Learning a 14-3-3 surface one mutant at a time

The target is a 14-3-3 domain-containing protein, and the sequence shown may be only one domain of it. Proteins of this family are well known for binding phosphorylated partners. The binder is an antibody Fv, a heavy and a light variable domain.

Target sequence: MKGDYHRYLAEFQHTDDRKKSSNDALEAYKSAQTIASQELPPTHPIRLGLALNFSVFYYEIMSSPDRACHLAKQAFDDAIAELDTLSEESYKDSTLIMQLLRDNLTLWTSDQDENPSGTGEDPQVEDL

The site is mostly helical. It mixes greasy side chains (F76, I80, L83, L105) with basic ones (K73, R102), and polar T106, T109 and Q112 lie nearby. Residues labelled heavy or light belong to the binder, and the rest are the target's. Numbering runs sequentially along each chain. Structures and binding effects here are all computed, not measured, and may be mistaken.

Starting binder: VH: QVQLQQPGTDLVKPGASVKLSCKASGYTFLIDDIHWVKQRPGQGLEWIGNIDYEDGDINQNEKFKNKATLTVDKSSSTAYMHLSSLTSEDSAVYYCAISWLKAMYWGQGTTLTVSS VL: DIVMTQSQKFMSTSVGDRVSVTCKASQNVGFKLAWYQQKPGQSPKALIYSAFFRDSGVPDRFTGSGSGTDFTLTISDVQSEDLTEYFCEQHRSTPLTFGGGTKLEIK

The predicted pose of the binder on its target:
């Protein structure tokens, strides 16, 4: 189970790296999100990492800060609600990614109306 | 980041009512709850209640159910707490705070003085 | 109501020391605990959320630990600006409740 699972997600990560257009990348992210939500608890570092990268994709590539914030907040809130599912094997990775989600949300919402174009030089947006 | 603006002071007479305000600025669609907290000198922090910013749902400390009424005006991004039948026991600093990503972020507080 | 107890009201320490502030809940609150710092004349400032996550911009010398009923805020390499008051807060159930506070003082 766990070994098959890691191989499966690695194939999705490889597909994401190969996408050349924003539409192809969006379709790949949506497919990976559906599978991660079905197979992984919300505290799993692979599910959290996917949510982080997908939210950054919305923010930076799709210029959709509202979707980026909703996705990141949903992933963060879902993980917080199930903190008892953190494993000793992965808790460091999971907690780091949760903090990265929170950092991005804080950055993206601190003066969201003051940065509507997406052409401003934001402080560092975090991904994996 | 959300900023919360509260008036610095208010002076009222015993038996009167007061409406304390808390104006939110920054982001709006990610605010979960707006909380009100009382702090008297030499005493700890007391949670009065919260109000859901979007739908107006209220959770309130039973201790304050006949003292405080919480409302939100979304058009002005302002939360209000109405305190009634004021006594000297109501003299305190009153903070508003927002729930944001599982922490509370606090306004500067309003110092309420109830004095004859 | 869940009672939050900070058994030491005052703690003496020196700059550079390591100090631990404790907080006990009367009932299991899981990870639904936060730590706040309050300087004189100022509103509380968030330090730790969900028992062990540092809020943004909080120095890494602040660490939270514990779950359930026993919680600790540890400050390593204490700085002069850290010599102030700390509160725990639970949000497992309403009413939300706060510890009585622990004031760090210079030795």

Each mutant is compared with the reference, the best design so far, which at first is this starting binder.

What happens with light D55F? In the reference, D55 in CDR-L2 forms a salt bridge with the target's R102.

Prediction: strongly damaging, so the reference stays. F55 cannot be placed reliably. Phenylalanine has no negative charge to offer R102, which probably explains much of the loss.

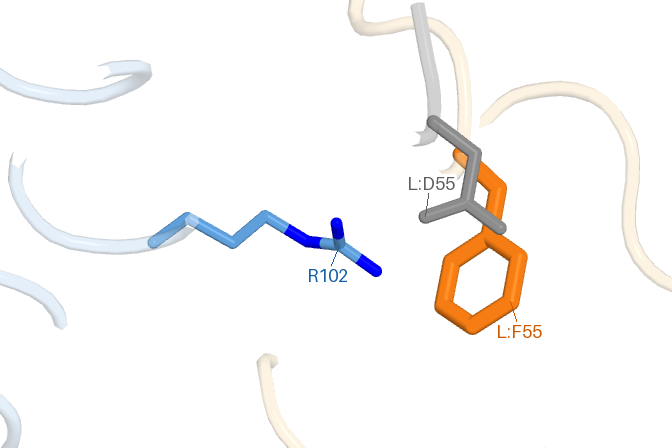
Light D55F beside the target's R102, with the old side chain gray, the new one orange and the target blue. These views use one predicted model apiece and draw its polar contacts as dashes; only those that persist from model to model count as bonds in the text.

Can heavy D32N, heavy L101Y and light S56A go in together? D32 in CDR-H1 pairs its charge with K73. L101 in CDR-H3 lies against F76, R102 and L105, and its backbone hydrogen-bonds to R102. S56 in CDR-L2 only grazes R102, D103 and T106.

Prediction: computed binding goes down sharply, and the reference is kept. No dependable pose emerges, so the blame cannot be divided. One plausible cost is that neutral N32 cannot form a salt bridge with K73.

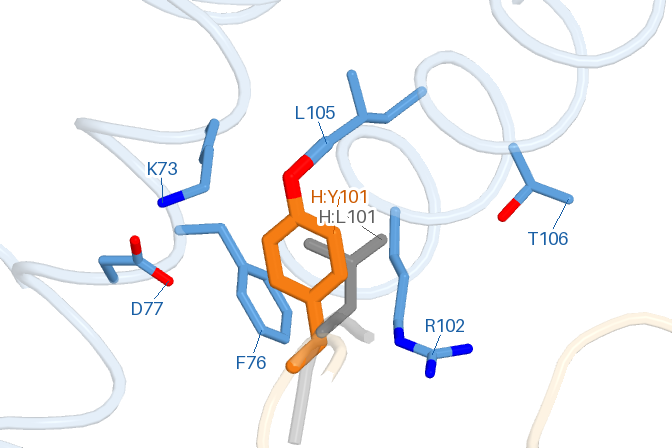
Heavy L101Y near the target's F76, R102 and L105.

How much does the light-chain framework residue Y49 matter? It rests on F76 and R102, and the mutation is Y49A.

Prediction: tolerated, with binding about level, and the reference does not change. A49 keeps only a faint touch on R102. Elsewhere, heavy F29 trades C69 for D66, heavy W100 gains K73, light F53 loses L83, and the backbone of light R54 hydrogen-bonds to Q99. These gains may offset the lost aromatic ring.

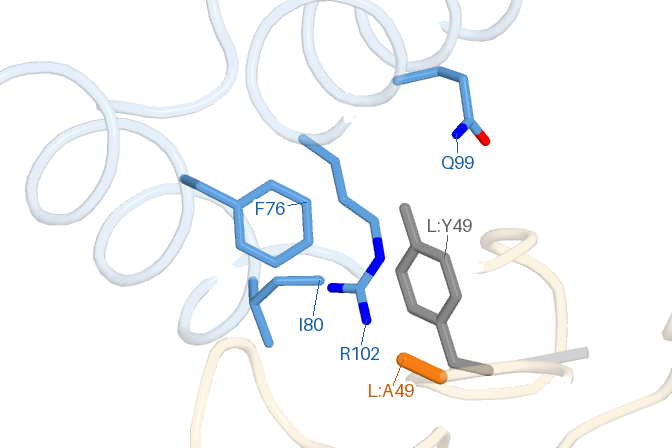
Light Y49A near the target's F76, Q99 and R102.

Does a larger aromatic help at light position 31? F31 in CDR-L1 sits against L83, and the mutation is F31W.

Prediction: damaging, and the reference stands. W31 still meets L83. Heavy Y27 even gains a side-chain hydrogen bond to the backbone of W108, and light S56 reaches T106, while heavy F29 moves from C69 to D66. The contacts do not explain the loss.

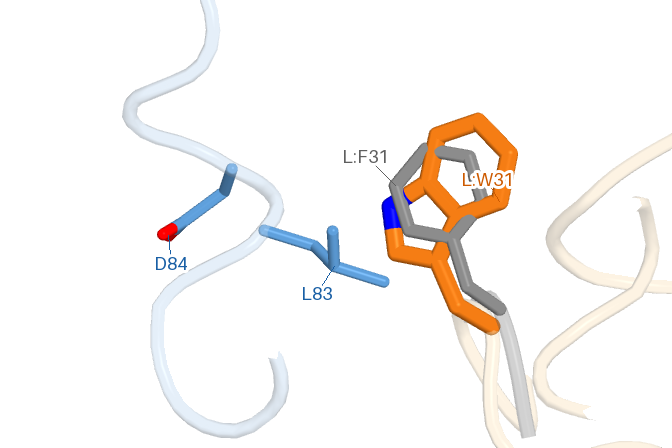
Light F31W near the target's L83 and D84.

What do heavy L101M, light S50V, light F53T and light D55E do as a set? L101 and D55 hold the contacts already described. S50 lightly brushes I80 and L83, and F53 in CDR-L2 covers L83, T95 and M98.

Prediction: the modelled interaction gets far weaker, so nothing is carried forward. Again no trustworthy pose appears. E55 keeps the negative charge, so charge loss is not the answer here. T53, smaller and more polar, may cover the greasy surface less well, but the set does not isolate it.

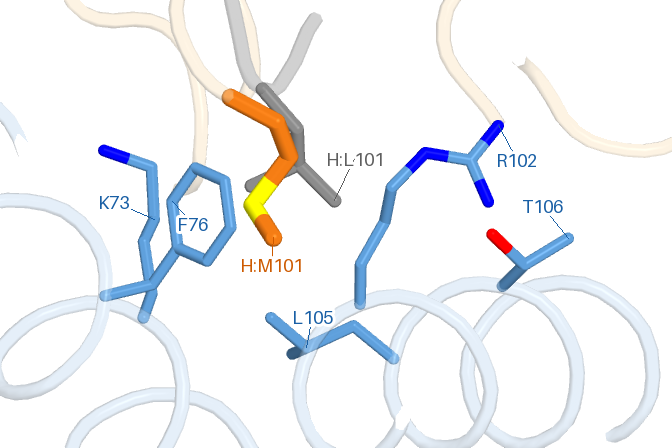
Heavy L101M near the target's F76, R102 and L105.

Must light position 52 be greasy? F52 in CDR-L2 leans on T95, and the mutation is F52Q.

Prediction: tolerated, with no real change in binding, and the reference remains. Q52 hydrogen-bonds to Y91 instead. The backbone of heavy Q1 gains a hydrogen bond to T109 and heavy W100 gains K73, while light F53 loses M98 and heavy F29 again swaps C69 for D66. A polar contact seems able to stand in for the greasy one.

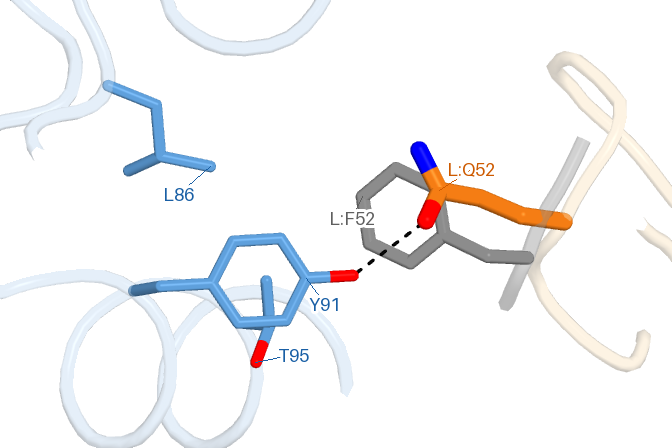
Light F52Q near the target's Y91 and T95.

How do heavy F29Y, heavy K102P and light T94S fare together? F29 in CDR-H1 touches C69 and H70, K102 in CDR-H3 lies on I80, and T94 in CDR-L3 has no lasting contact.

Prediction: no meaningful change, so the reference holds. Y29 hydrogen-bonds to D66 and keeps H70 but not C69, P102 stays on I80, and S94 remains idle. The added hydroxyl gives Y29 a polar partner in D66, which may balance what is lost.

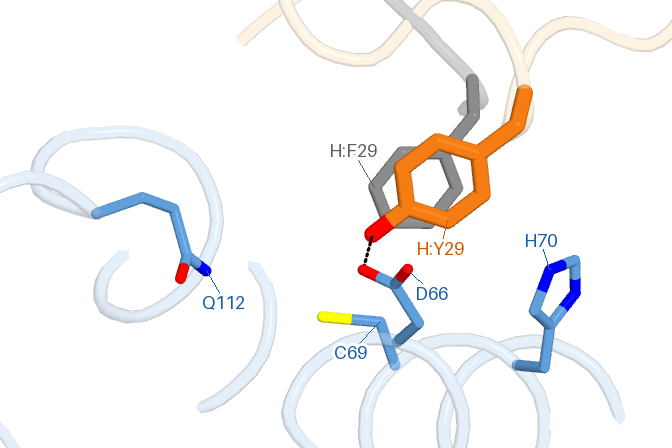
Heavy F29Y near the target's D66, C69 and H70.

What if heavy F29, with its contacts to C69 and H70, becomes leucine instead? The mutation is F29L.

Prediction: advantageous, and L29 joins the reference. Yet the new side chain only skims D66 and T109. The listed contacts do not account for the gain, though the mutation is tested alone and so owns the result.

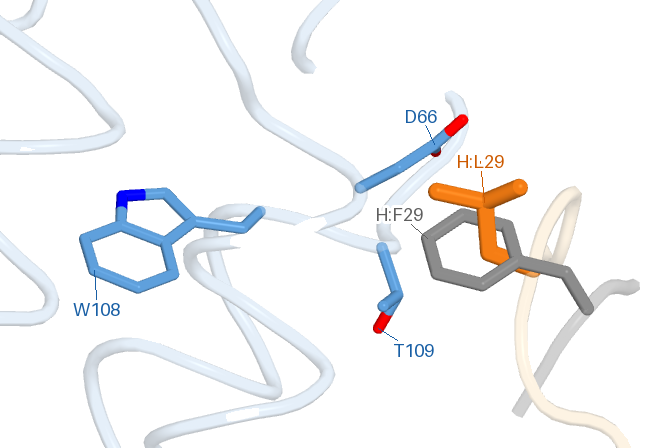
Heavy F29L near the target's D66 and T109, with the old binder laid onto the new pose.

Will more greasy bulk help? The mutations are heavy K102L, heavy Y105L, light S50W and light S56W. K102 lies on I80, Y105 hydrogen-bonds to R102, S50 grazes I80 and L83, and S56 grazes R102 and D103.

Prediction: computed binding goes down, and the reference is unchanged. L102 covers F76 and I80, W50 covers I80 and L83, and W56 meets D103 and T106, but L105 holds nothing. Light F31 slides from L83 to Y91, light Y49 loses F76, and light F52 loses L83. Heavy D32 also ends up near D77, and that closeness of like charges may contribute.

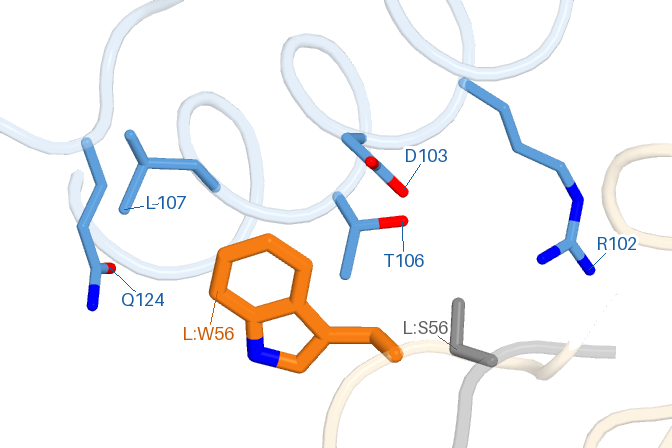
Light S56W near the target's R102, D103 and T106.

Next come heavy L30F, heavy K102A and light F52I. Do they work as a group? L30 in CDR-H1 touches K73 and T109, K102 lies on I80, and F52 now rests on L83 and L86.

Prediction: the modelled interaction gets stronger, and all three mutations enter the reference. F30 keeps K73 and T109 and adds C69, A102 touches F76 and I80, and I52 moves to Y91. The larger, aromatic F30 may help, but the three are never separated.

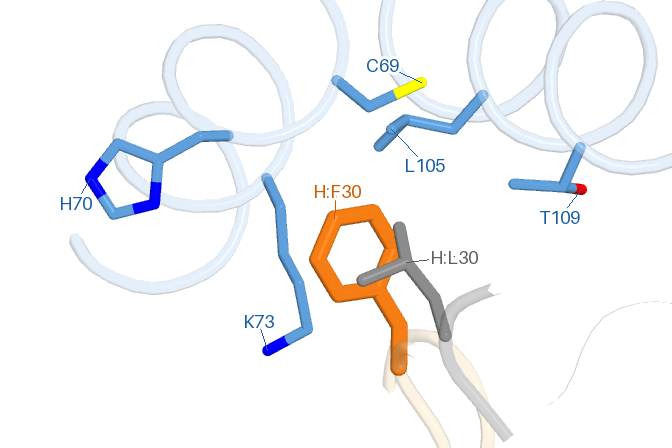
Heavy L30F near the target's C69, K73 and T109.

Could bulk at heavy 103 make up for a trimmed heavy 101? The mutations are heavy L101A, heavy A103F and light F31N. L101 holds F76, R102 and L105 plus its backbone bond to R102. A103 just grazes R102, and F31 covers L83 and D84.

Prediction: strongly damaging, with the reference retained. A101 keeps its backbone bond, F76 and R102 but loses L105. F103 presses on R102, and N31 keeps only L83. The pose shifts, bringing heavy D32 near D77, another possible like-charge penalty, and heavy F30 loses T109. Heavy W100 reaching L105 and light S56 hydrogen-bonding to D103 do not rescue it.

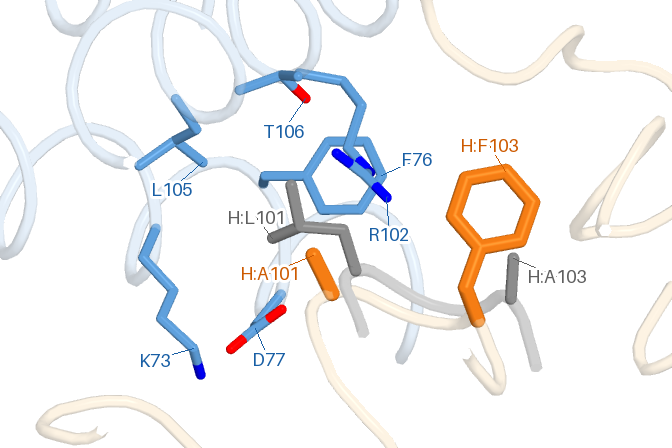
Heavy L101A and A103F near the target's F76, R102 and L105.

Now try heavy L101R, heavy A103I, light F31T and light F53L. The old residues are L101 on F76, R102 and L105, A103 grazing R102, F31 on L83 and D84, and F53 on L83, T95 and M98. Does the interface survive?

Prediction: binding falls steeply, so the reference stays put. No pose can be trusted. R101 would bring a positive charge close to the target's own R102, a likely source of repulsion, though the other three mutations may share the fault.

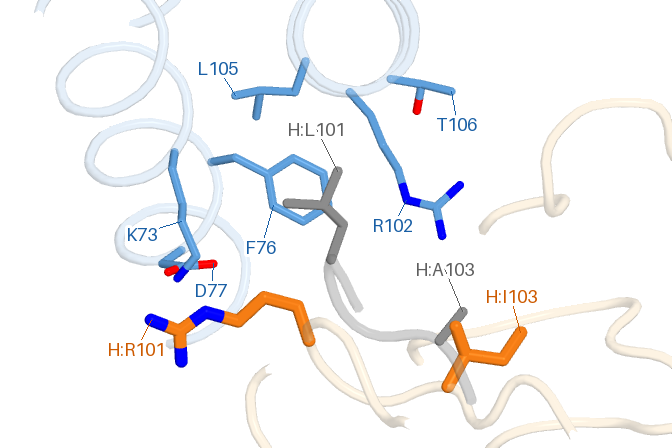
Heavy L101R and A103I near the target's F76, R102 and L105, with the mutant laid onto the reference's pose.

Can polar or smaller side chains replace the aromatic ones? The mutations are heavy Y27Q, heavy F30E, heavy W100Q and light Y49V. Y27 in CDR-H1 touches T109 and Q112, hydrogen-bonds to Q112, and bonds through its backbone to D113. F30 covers C69, K73 and T109, W100 in CDR-H3 lies on T109, and Y49 lies on F76 and R102.

Prediction: damaging, and none of the four is kept. Q27, E30 and Q100 make only glancing contact with D113, K73 and R102 respectively, while V49 keeps R102 alone. Heavy L101 trades F76 for K73, heavy A102 loses I80, light F53 swaps L83 for I80, and heavy L29 gains T109. Losing so much aromatic surface at once probably hurts.

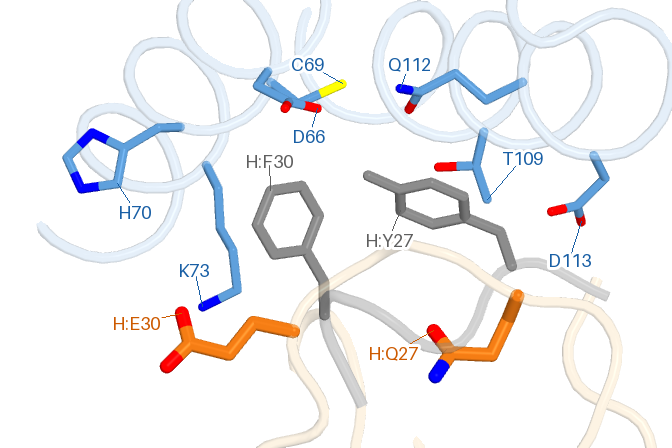
Heavy Y27Q and F30E near the target's K73, T109, Q112 and D113.

What of heavy M104K, heavy Y105E, light S56Q and light T94S? M104 and T94 have no steady contact, Y105 hydrogen-bonds to R102, and S56 grazes R102 and D103.

Prediction: advantageous, and all four become part of the reference. Q56 hydrogen-bonds to T106 and rests against it, while K104, E105 and S94 settle on nothing. Q56's longer polar side chain is a reasonable source of the gain, but the others are not ruled out.

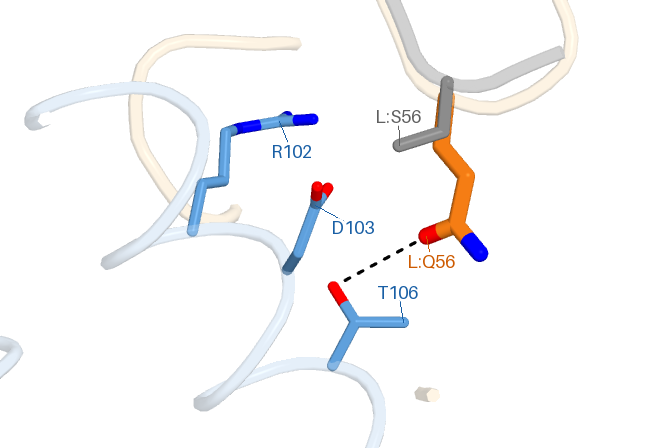
Light S56Q near the target's R102, D103 and T106.

Does phenylalanine work any better at heavy 29 or light 55 now? The mutations are heavy L29F, light S50G and light D55F. L29 grazes H70, S50 grazes I80 and L83, and D55 holds its salt bridge with R102.

Prediction: computed binding drops heavily, and the reference survives. F29 finds no steady partner, G50 just grazes I80, and F55 only grazes R102. In the shifted pose heavy L101 loses R102 entirely and heavy F30 loses H70, despite new contacts from heavy V2 to S110 and from the backbones of heavy G26 and T28 to those of D111 and T109. The missing charge at 55 is again a likely cause.

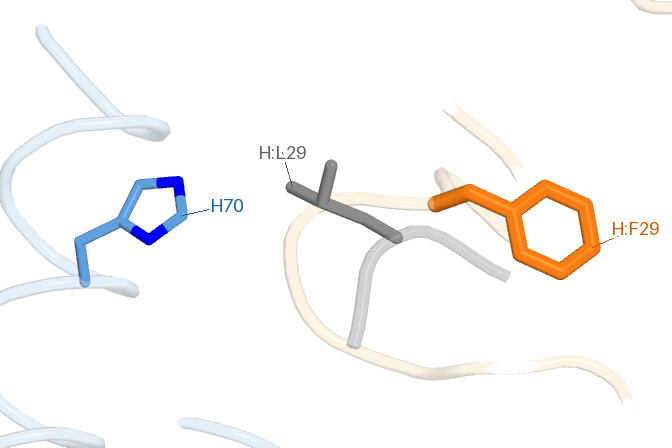
Heavy L29F near the target's H70.

Can the aromatic positions be reshuffled? The mutations are heavy F30Y, heavy D32W, light Y49V and light F53W. F30 covers C69, H70 and K73, and D32 now only grazes K73. Y49 touches F76, I80 and R102 and hydrogen-bonds to Q99, while F53 covers L83, T95 and M98.

Prediction: strongly damaging, leaving the reference as it is. The model gives no reliable placement. V49 lacks the polar group that lets Y49 hydrogen-bond to Q99, which may be part of the cost.

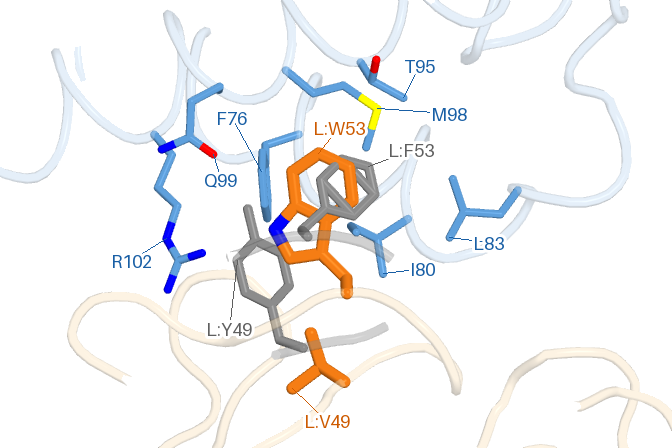
Light F53W and Y49V near the target's F76, L83, M98, Q99 and R102.

Finally, how do heavy Y27Q, heavy F30L, heavy L101I and light F31G behave? Y27 touches T109, Q112 and D113 and bonds through its backbone to D113. F30 covers C69, H70 and K73. L101 holds F76, R102 and L105 plus its backbone bond to R102, and F31 covers L83 and D84.

Prediction: the modelled interaction gets much weaker, and the reference stays. Q27 grazes S110 and D113, L30 touches only T109, I101 loses F76 and the backbone bond, and G31 has just a backbone bond to I80's backbone. The pose shifts, heavy A102 loses F76 and I80, and light F53 loses L83. New contacts from light N28 to D84, K32 to A81 and S50 to I80 do not compensate. Less greasy and aromatic cover is the likely reason.

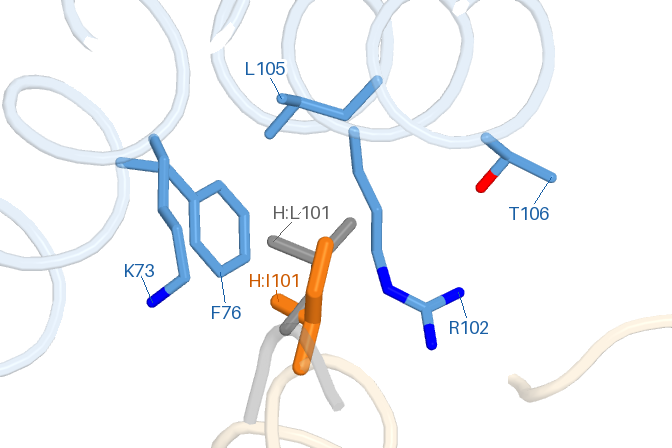
Heavy L101I near the target's F76, R102 and L105.

The best design overall is therefore the mutant that brought in light Q56, carrying every mutation kept before it. Its predicted binding is far better than the starting binder's.

Final binder: VH: QVQLQQPGTDLVKPGASVKLSCKASGYTLFIDDIHWVKQRPGQGLEWIGNIDYEDGDINQNEKFKNKATLTVDKSSSTAYMHLSSLTSEDSAVYYCAISWLAAKEWGQGTTLTVSS VL: DIVMTQSQKFMSTSVGDRVSVTCKASQNVGFKLAWYQQKPGQSPKALIYSAIFRDQGVPDRFTGSGSGTDFTLTISDVQSEDLTEYFCEQHRSSPLTFGGGTKLEIK

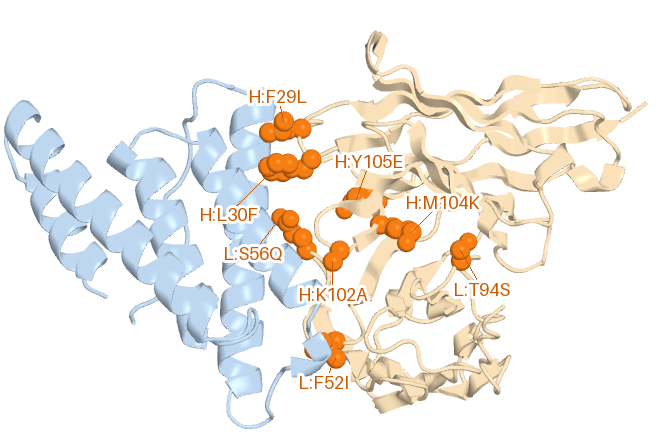
The whole final complex, target pale blue and binder pale orange, with side chains that differ from the start shown as orange spheres.

What does this target want from a binder? The predictions favor a negative charge facing R102, and aspartate at light 55 is the clearest case: phenylalanine fails there alone and again in company. Glutamate fails only within a group, so it remains unsettled. At heavy 101 they favor leucine, which meets F76, R102 and L105; every replacement sits in a strongly damaging mutant, though never alone. Phenylalanine suits light 31, over L83 and D84, where tryptophan alone is damaging, and also light 53, over L83, T95 and M98, where the evidence comes only from groups.

On the heavy chain, Y27, F30 and W100 supply aromatic cover around K73, T109 and Q112, and the mutants that replace them do worse, again in groups. Leucine beats phenylalanine at heavy 29 for reasons the contacts do not show. Light 49 accepts alanine alone, and light 52 accepts glutamine, with isoleucine arriving in a favorable group. A small alanine at heavy 102 and a polar glutamine at light 56, near T106, also come with gains that are shared. What to avoid, on these predictions, is removing the charge at light 55, placing a positive charge beside R102, and stripping several greasy or aromatic contacts at once.